Side-chain swaps in a nanobody against a PaaX-like Cas2-like domain

A methionine on one of the target's strands lay against a cluster of rings from the binder's CDR2, in a nonpolar patch with charged residues nearby. The target was a Parcubacteria group protein containing a transcriptional repressor PaaX-like central Cas2-like domain, and the binder was a 126-residue nanobody. All structures and outcomes here were computed, not measured.

Target sequence: MMAQVIVSLSEKGKLRVLNICLRRLNDRKEHWDKKWRMVAFDIPNIHRKGRDAVRYRLRSGGFYKLQESMFIHPYNCEREIRDLAALFKLEKYVSFALLDFIDGQDGLIKLFKLN

Starting binder, numbered sequentially rather than by an antibody scheme: QVQLVESGGGPVEAGGSLRLSCAASGRTSSLVVMAWFRQAPGKEREFLSVLFVKHGFTSIADSVKGRFTMSRDPAKITVYLQMNGLKPEDTAVYYCAANSRRWIEISRSSRGYGDWGQGTQVTVSS

Co-folded model of the target and the binder:
Amino acid sequence: MMAQVIVSLSEKGKLRVLNICLRRLNDRKEHWDKKWRMVAFDIPNIHRKGRDAVRYRLRSGGFYKLQESMFIHPYNCEREIRDLAALFKLEKYVSFALLDFIDGQDGLIKLFKLN
Amino acid sequence: QVQLVESGGGPVEAGGSLRLSCAASGRTSSLVVMAWFRQAPGKEREFLSVLFVKHGFTSIADSVKGRFTMSRDPAKITVYLQMNGLKPEDTAVYYCAANSRRWIEISRSSRGYGDWGQGTQVTVSS
Repeated sequence: MMAQVIVSLSEKGKLRVLNICLRRLNDRKEHWDKKWRMVAFDIPNIHRKGRDAVRYRLRSGGFYKLQESMFIHPYNCEREIRDLAALFKLEKYVSFALLDFIDGQDGLIKLFKLN
Repeated sequence: QVQLVESGGGPVEAGGSLRLSCAASGRTSSLVVMAWFRQAPGKEREFLSVLFVKHGFTSIADSVKGRFTMSRDPAKITVYLQMNGLKPEDTAVYYCAANSRRWIEISRSSRGYGDWGQGTQVTVSS
């Protein structure tokens, strides 16, 4: 009988795994469902270090900055964003949404190479 | 804990325009989104548009894009639905809805919204 080990990662280890998962979003070849994944922040300046860290990770993961504190991606990413927000203890300042249409999306379709 | 009051409905001829308003009061500082829905007789509520309150960002449903526009008064917690090129099929009760939950999968279903107005009737005649 093979025992399953429950792995508990350090916070640095969790961040490393999360960064890998976020970068993988850019390499996806899945069919685009024509919907946009929006990440919206309302993080106070007292938490600006965490806000900047989250923003950096989103940009590194290939999210597009639509406007200040609003980022989008064409592919499923809710788990990754939830984990990122939780790691920095910013869950109560982060919203995640699924949208059918964004102004200027033709340029984004080209940017993300969506067909 | 948020009260929503719609206004601006009424009869209108086909091809005409109306602007609906929704005023929010109560614990508005926690609002995340406000949205417009409509319900025609015998049908489920239909999503029309959403506004992210603190960001000012809007998105509109494909079914009314080009004819309907959502906007906000920046000085108040009041949102508008500008409806142009109205057709008899736009006849419905129009509802304002709101949600204060931070971690939202914004559903196009009405079940995703916790606060609702009483609605305003729009009737488009031929």

Each round was built on and compared with the template, the best design so far. Initially, binder Phe52, His55 and Phe57 surrounded target Met70, while Trp103 in CDR3 lay between a target helix and strand.

Round 1 swapped Phe52Gln and Lys54Leu in CDR2, giving a far weaker predicted binder. Phe52 had covered target Ala40, Met70 and Ala97, and Lys54 had formed a salt bridge with target Asp42. The variant could not be placed reliably, so blaming the lost ring and charge remained an inference.

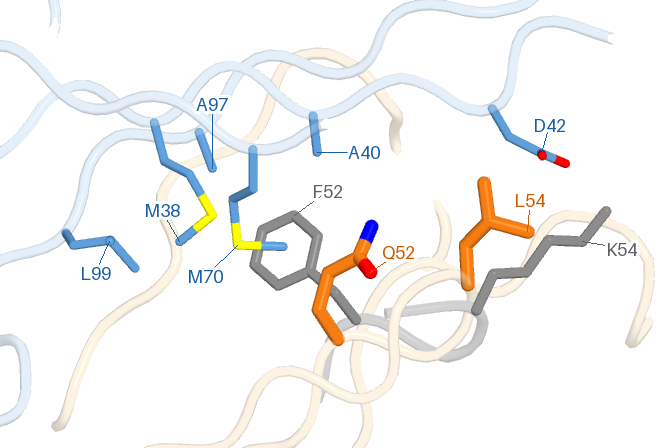
Phe52Gln and Lys54Leu near target Ala40, Asp42 and Met70, with old side chains gray, new ones orange and target residues blue. Only one of the repeated predictions is pictured each time, with dashes for its possible hydrogen bonds; the text counts only contacts that most of the models share.

With Val32Ala, Lys54Leu and Arg102Lys installed in round 2, the binder was predicted to be inferior. Ala32 in CDR1 lost a light touch on target Ser95. Leu54 still met target Asp42 but could not pair with its charge. In CDR3, Lys102 traded contacts with target Lys92 for a backbone hydrogen bond to Phe96.

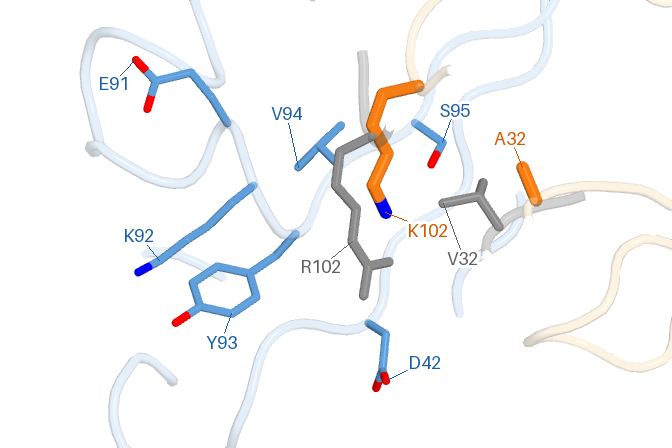
Arg102Lys and Val32Ala near target Lys92 and Ser95.

Following Phe52Ile, Phe57Asn and Arg108Tyr in round 3, the binder was expected to bind far less tightly. The phenylalanines had covered the nonpolar patch, and Arg108 in CDR3 had paired with target Asp100. No dependable pose emerged, though a small polar asparagine seemed ill suited to that patch.

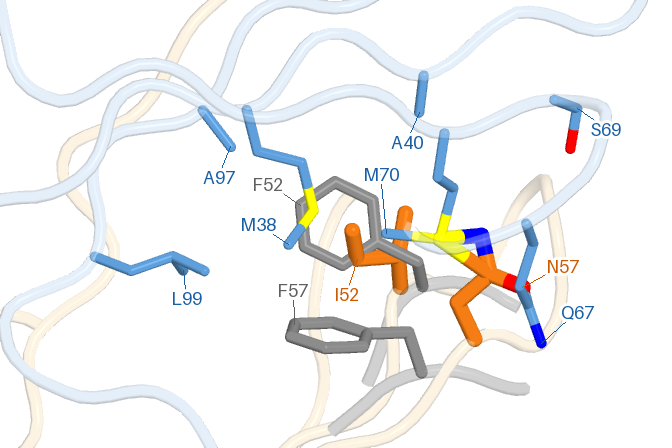
Phe57Asn and Phe52Ile near target Met38, Met70 and Leu99.

The round 4 variant, Lys54Gln, Ser59Arg and Arg108Gln, bound far worse in the prediction. The glutamines lost the salt bridges to target Asp42 and Asp100, although Gln108 hydrogen-bonded to the latter. Arg59 in CDR2 replaced serine's hydrogen bond to the target Phe101 backbone with packing there and its own bridge to Asp100, apparently without making up the loss. Binder Phe57 also left target Leu66.

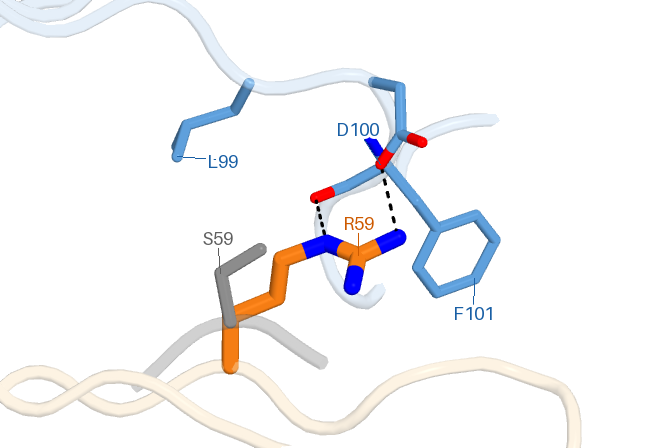
Ser59Arg near target Asp100 and Phe101.

With Val32Phe, Phe57Ile and Ile106Ala in place for round 5, the model indicated poorer binding. Phe32 gained packing on target Ala40 and Ser95, and Ala106 in CDR3 remained marginal. Where Phe57 had spanned target Met38, Leu66, Met70, Leu99 and Ile102, isoleucine reached only Met70, which may have outweighed the gain.

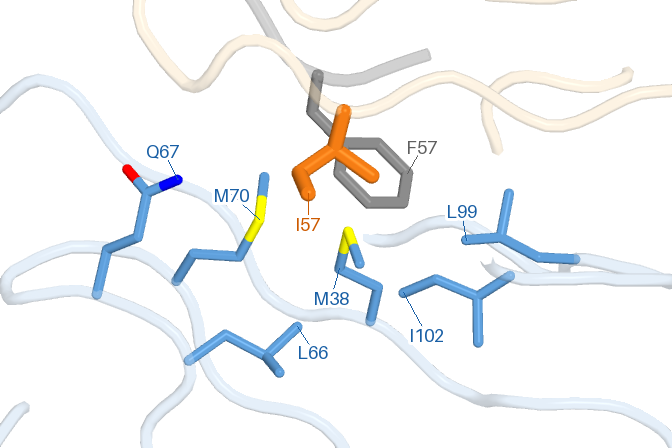
Phe57Ile near target Met38, Leu66 and Met70.

Following Phe57Ile and Glu105Tyr in round 6, predicted binding was reduced. Ile57 again covered less than the ring, meeting target Gln67 and Met70. In CDR3, Glu105 had sat by the like-charged target Glu78, whereas tyrosine lay against Leu98. Binder Ile106 gained a backbone hydrogen bond to target Leu98 and packing on Leu99, but binder Arg108 lost its salt bridge.

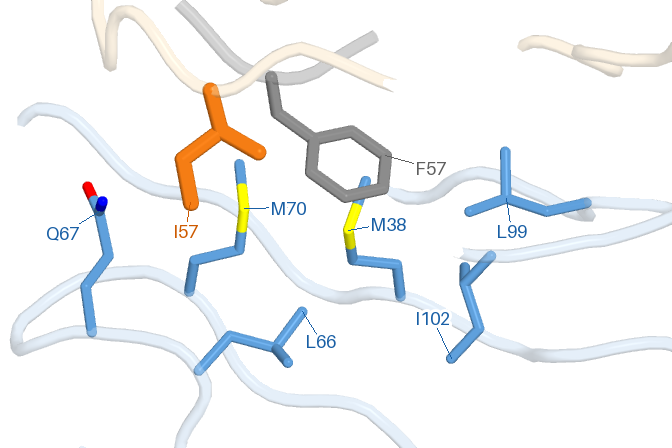
Phe57Ile near target Gln67, Met70 and Ile102.

Round 7's Phe52Leu and Arg102Asn variant was a weaker predicted binder than the template. Leu52 only grazed target Ala40, and Asn102 lost arginine's hold on target Lys92. The binder shifted, gaining hydrogen bonds to target Leu98 and Asp103 while its His55 lost those to target Phe41 and Gln67. Either smaller side chain could have allowed the movement.

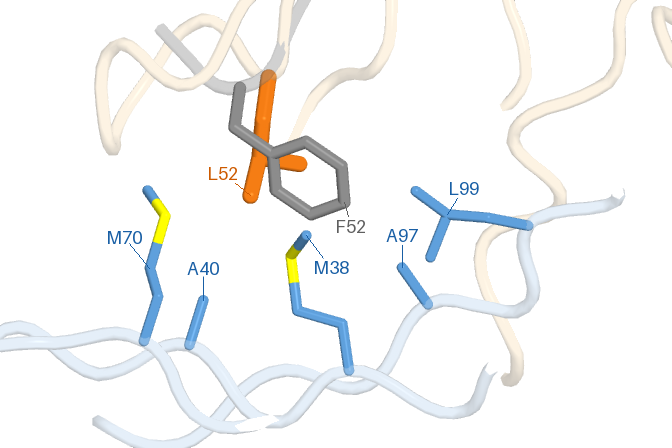
Phe52Leu near target Ala40, Met70 and Ala97.

With Val32Ser, Ile104Glu and Glu105Met installed, round 8 gave an inferior modelled binder. Position 104 in CDR3 went from light contact to packing on target Ala97, Met105 lay against target Leu98 and Asp100, and binder residues 104 and 106 made backbone hydrogen bonds to Leu98. However, Ser32 made no lasting contact, and Arg102 lost its bond to target Lys92. Putting a charge against nonpolar Ala97 may also have been costly.

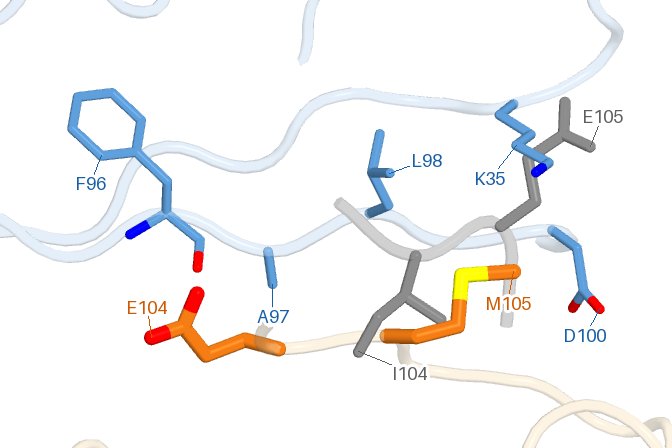
Glu105Met and Ile104Glu near target Ala97, Leu98 and Asp100, with the old binder laid onto the new pose.

Following Phe57Leu and Glu105Ser in round 9, the binder was expected to bind about as tightly as the template. Leu57 kept only target Met70, Ser105 left target Glu78 to brush Leu98, and binder Ile106 bonded to the Leu98 backbone. That bond and relief of charge repulsion may have offset the lost packing. Neither swap was kept.

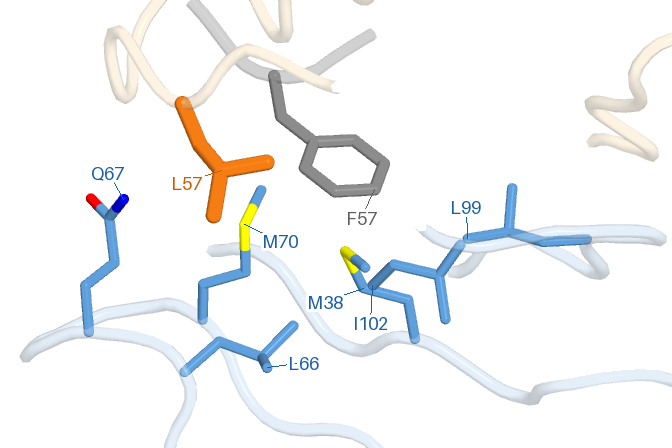
Phe57Leu near target Met38, Met70 and Leu99.

The round 10 variant, Val32Ile and Ile106Thr, was computed to bind about equally. Ile32 skimmed target Ser95 as valine had, and Thr106 sat closer against target Leu98 without evident benefit. The starting design remained the template.

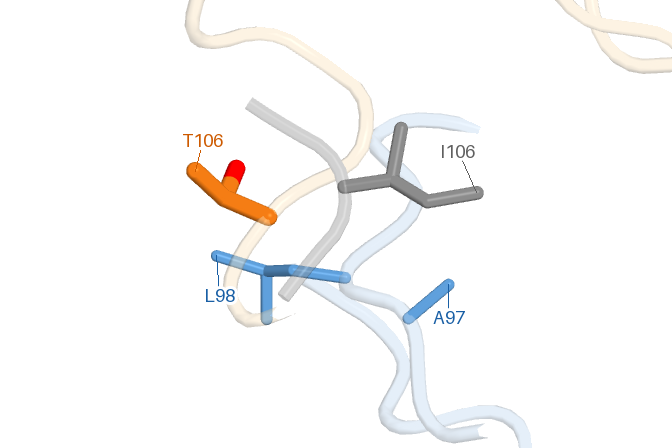
Ile106Thr near target Ala97 and Leu98.

With Phe52Trp and Ile106Leu in place for round 11, the model indicated better binding. The larger ring kept target Met70 and exchanged Ala40 and Ala97 for the bulkier Met38 and Leu99. Leu106 also met Leu99 and made a backbone hydrogen bond to target Leu98. Binder Glu105 paired with target Lys35, and framework Ile60 bonded to target Asp103, while binder Ser59 and Arg108 each gave up some contact. Fuller nonpolar burial was a plausible cause, though neither swap was tested alone. This became the template.

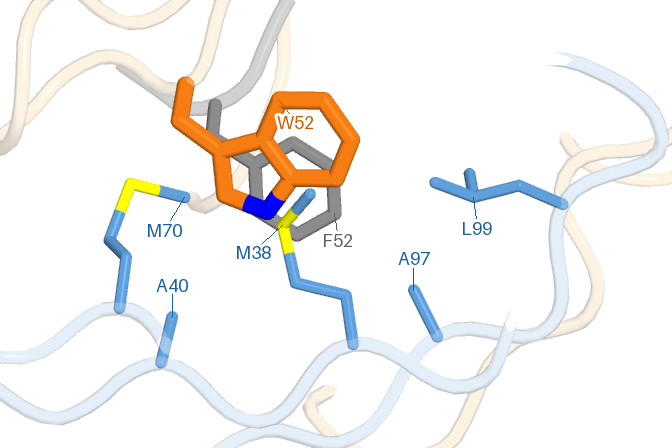
Phe52Trp near target Met38, Met70 and Leu99.

Following Lys54Phe, Arg102His and Ser107Asp in round 12, predicted binding was sharply reduced. Phe54 touched target Asp42 without a salt bridge, and Asp107 in CDR3 brought negative charge near target Asp100. His102 added contacts with target Tyr93 and Val94, so the charge changes offered the readier explanation.

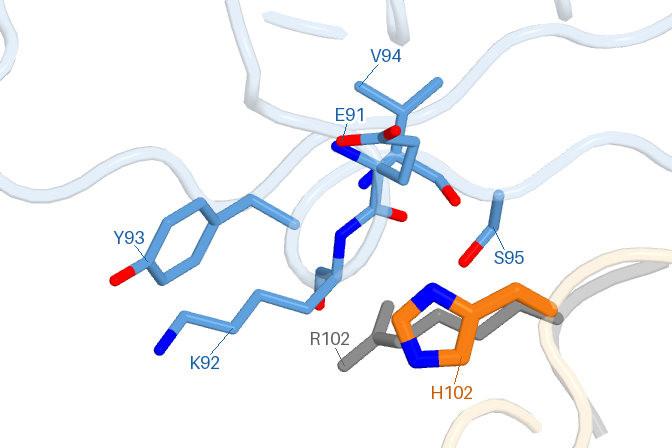
Arg102His near target Lys92, Tyr93 and Val94.

Round 13's Arg102His and Ile104Leu variant was a weaker predicted binder. Histidine exchanged arginine's contacts with target Lys92 for hydrogen bonds to Val94 and Ser95. Leu104 preserved the template's backbone bonds to target Phe96 and Leu98 and its packing on Ala97. The contacts did not clearly explain the decline.

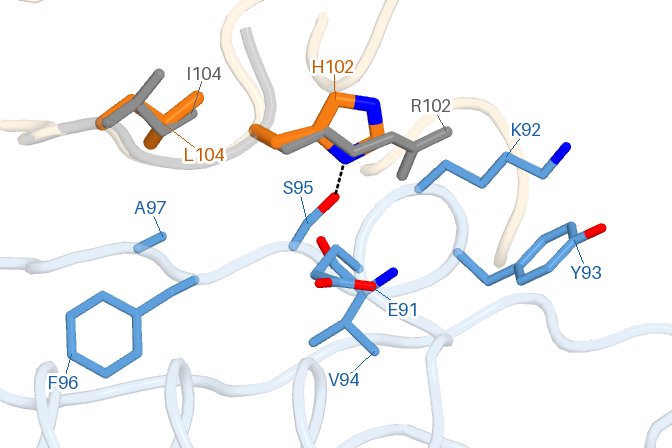
Arg102His and Ile104Leu near target Lys92, Ser95, Phe96 and Ala97.

With Ile104Tyr, Leu106Met and Ser107Leu installed in round 14, the binder was predicted to be far inferior. Ile104 and Leu106 had paired with the target strand from Phe96 to Leu99, and Ser107 had grazed target Asp100. No trustworthy placement was found; added bulk may have disrupted this close pairing.

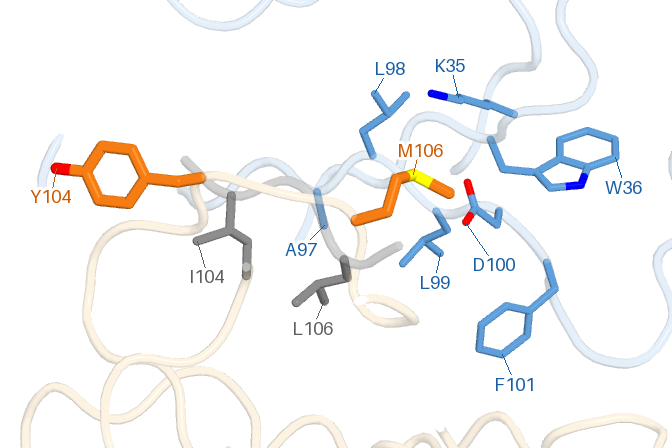
Ile104Tyr and Leu106Met near target Ala97, Leu98 and Leu99, with the variant laid onto the earlier design's pose.

Following His55Gln, Glu105Gln and Gly112Ser in round 15, the binder was expected to bind more tightly. Gln55 kept the hydrogen bonds to target Phe41 and Gln67 and the packing on Ala40 and Met70, but left Ser69. Gln105 stayed on target Leu98 without the Lys35 salt bridge, and position 112 in CDR3 had no stable contact before or after. These contacts left the gain unexplained. All three swaps were carried forward.

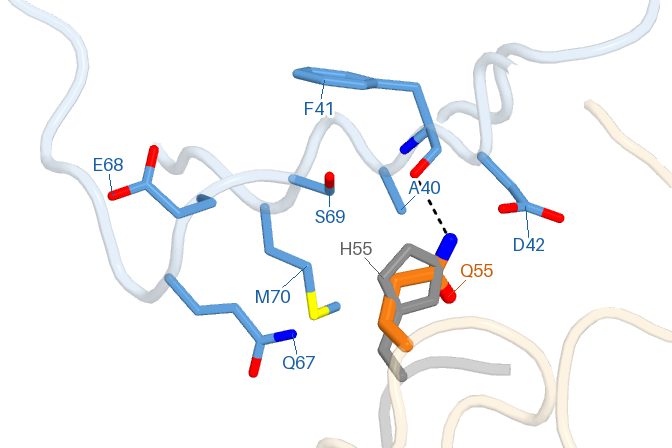
His55Gln near target Phe41, Gln67 and Met70.

The best design carried Phe52Trp, His55Gln, Glu105Gln, Ile106Leu and Gly112Ser. It had a confidently modelled interface and was predicted to bind far better than the start.

Final binder: QVQLVESGGGPVEAGGSLRLSCAASGRTSSLVVMAWFRQAPGKEREFLSVLWVKQGFTSIADSVKGRFTMSRDPAKITVYLQMNGLKPEDTAVYYCAANSRRWIQLSRSSRSYGDWGQGTQVTVSS

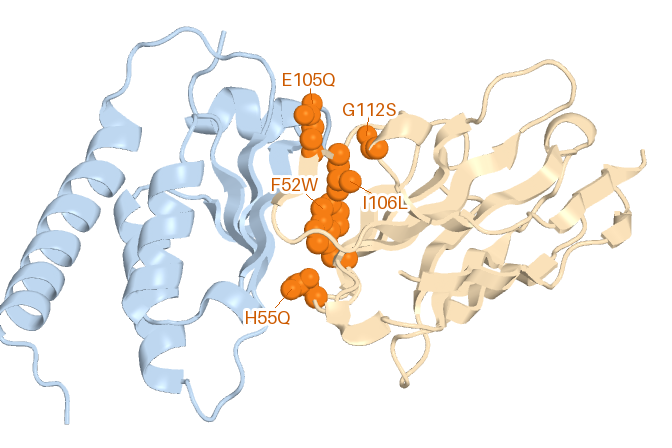
The final complex, with the target pale blue, the binder pale orange and side chains that differ from the start as orange spheres.

Overall, the predictions favored broad nonpolar cover of target Met38, Met70 and Leu99, supplied by binder Trp52, Phe57 and Leu106. Beside this they favored lysine at binder position 54, against target Asp42, and a hydrogen-bonding glutamine at 55. In CDR3 they favored backbone pairing with target Phe96, Leu98 and Asp100 through binder Arg102, Ile104 and Leu106, with neutral glutamine accepted at 105. Binder Trp103 lay against target Glu78, Arg82 and Phe96 but was never swapped.

The predictions disfavored designs with a smaller residue at binder position 52, isoleucine or asparagine at 57, no positive charge at 54 or 108, or replacements for Arg102 or Ile104. Because every round combined swaps, each single-position preference remained an inference.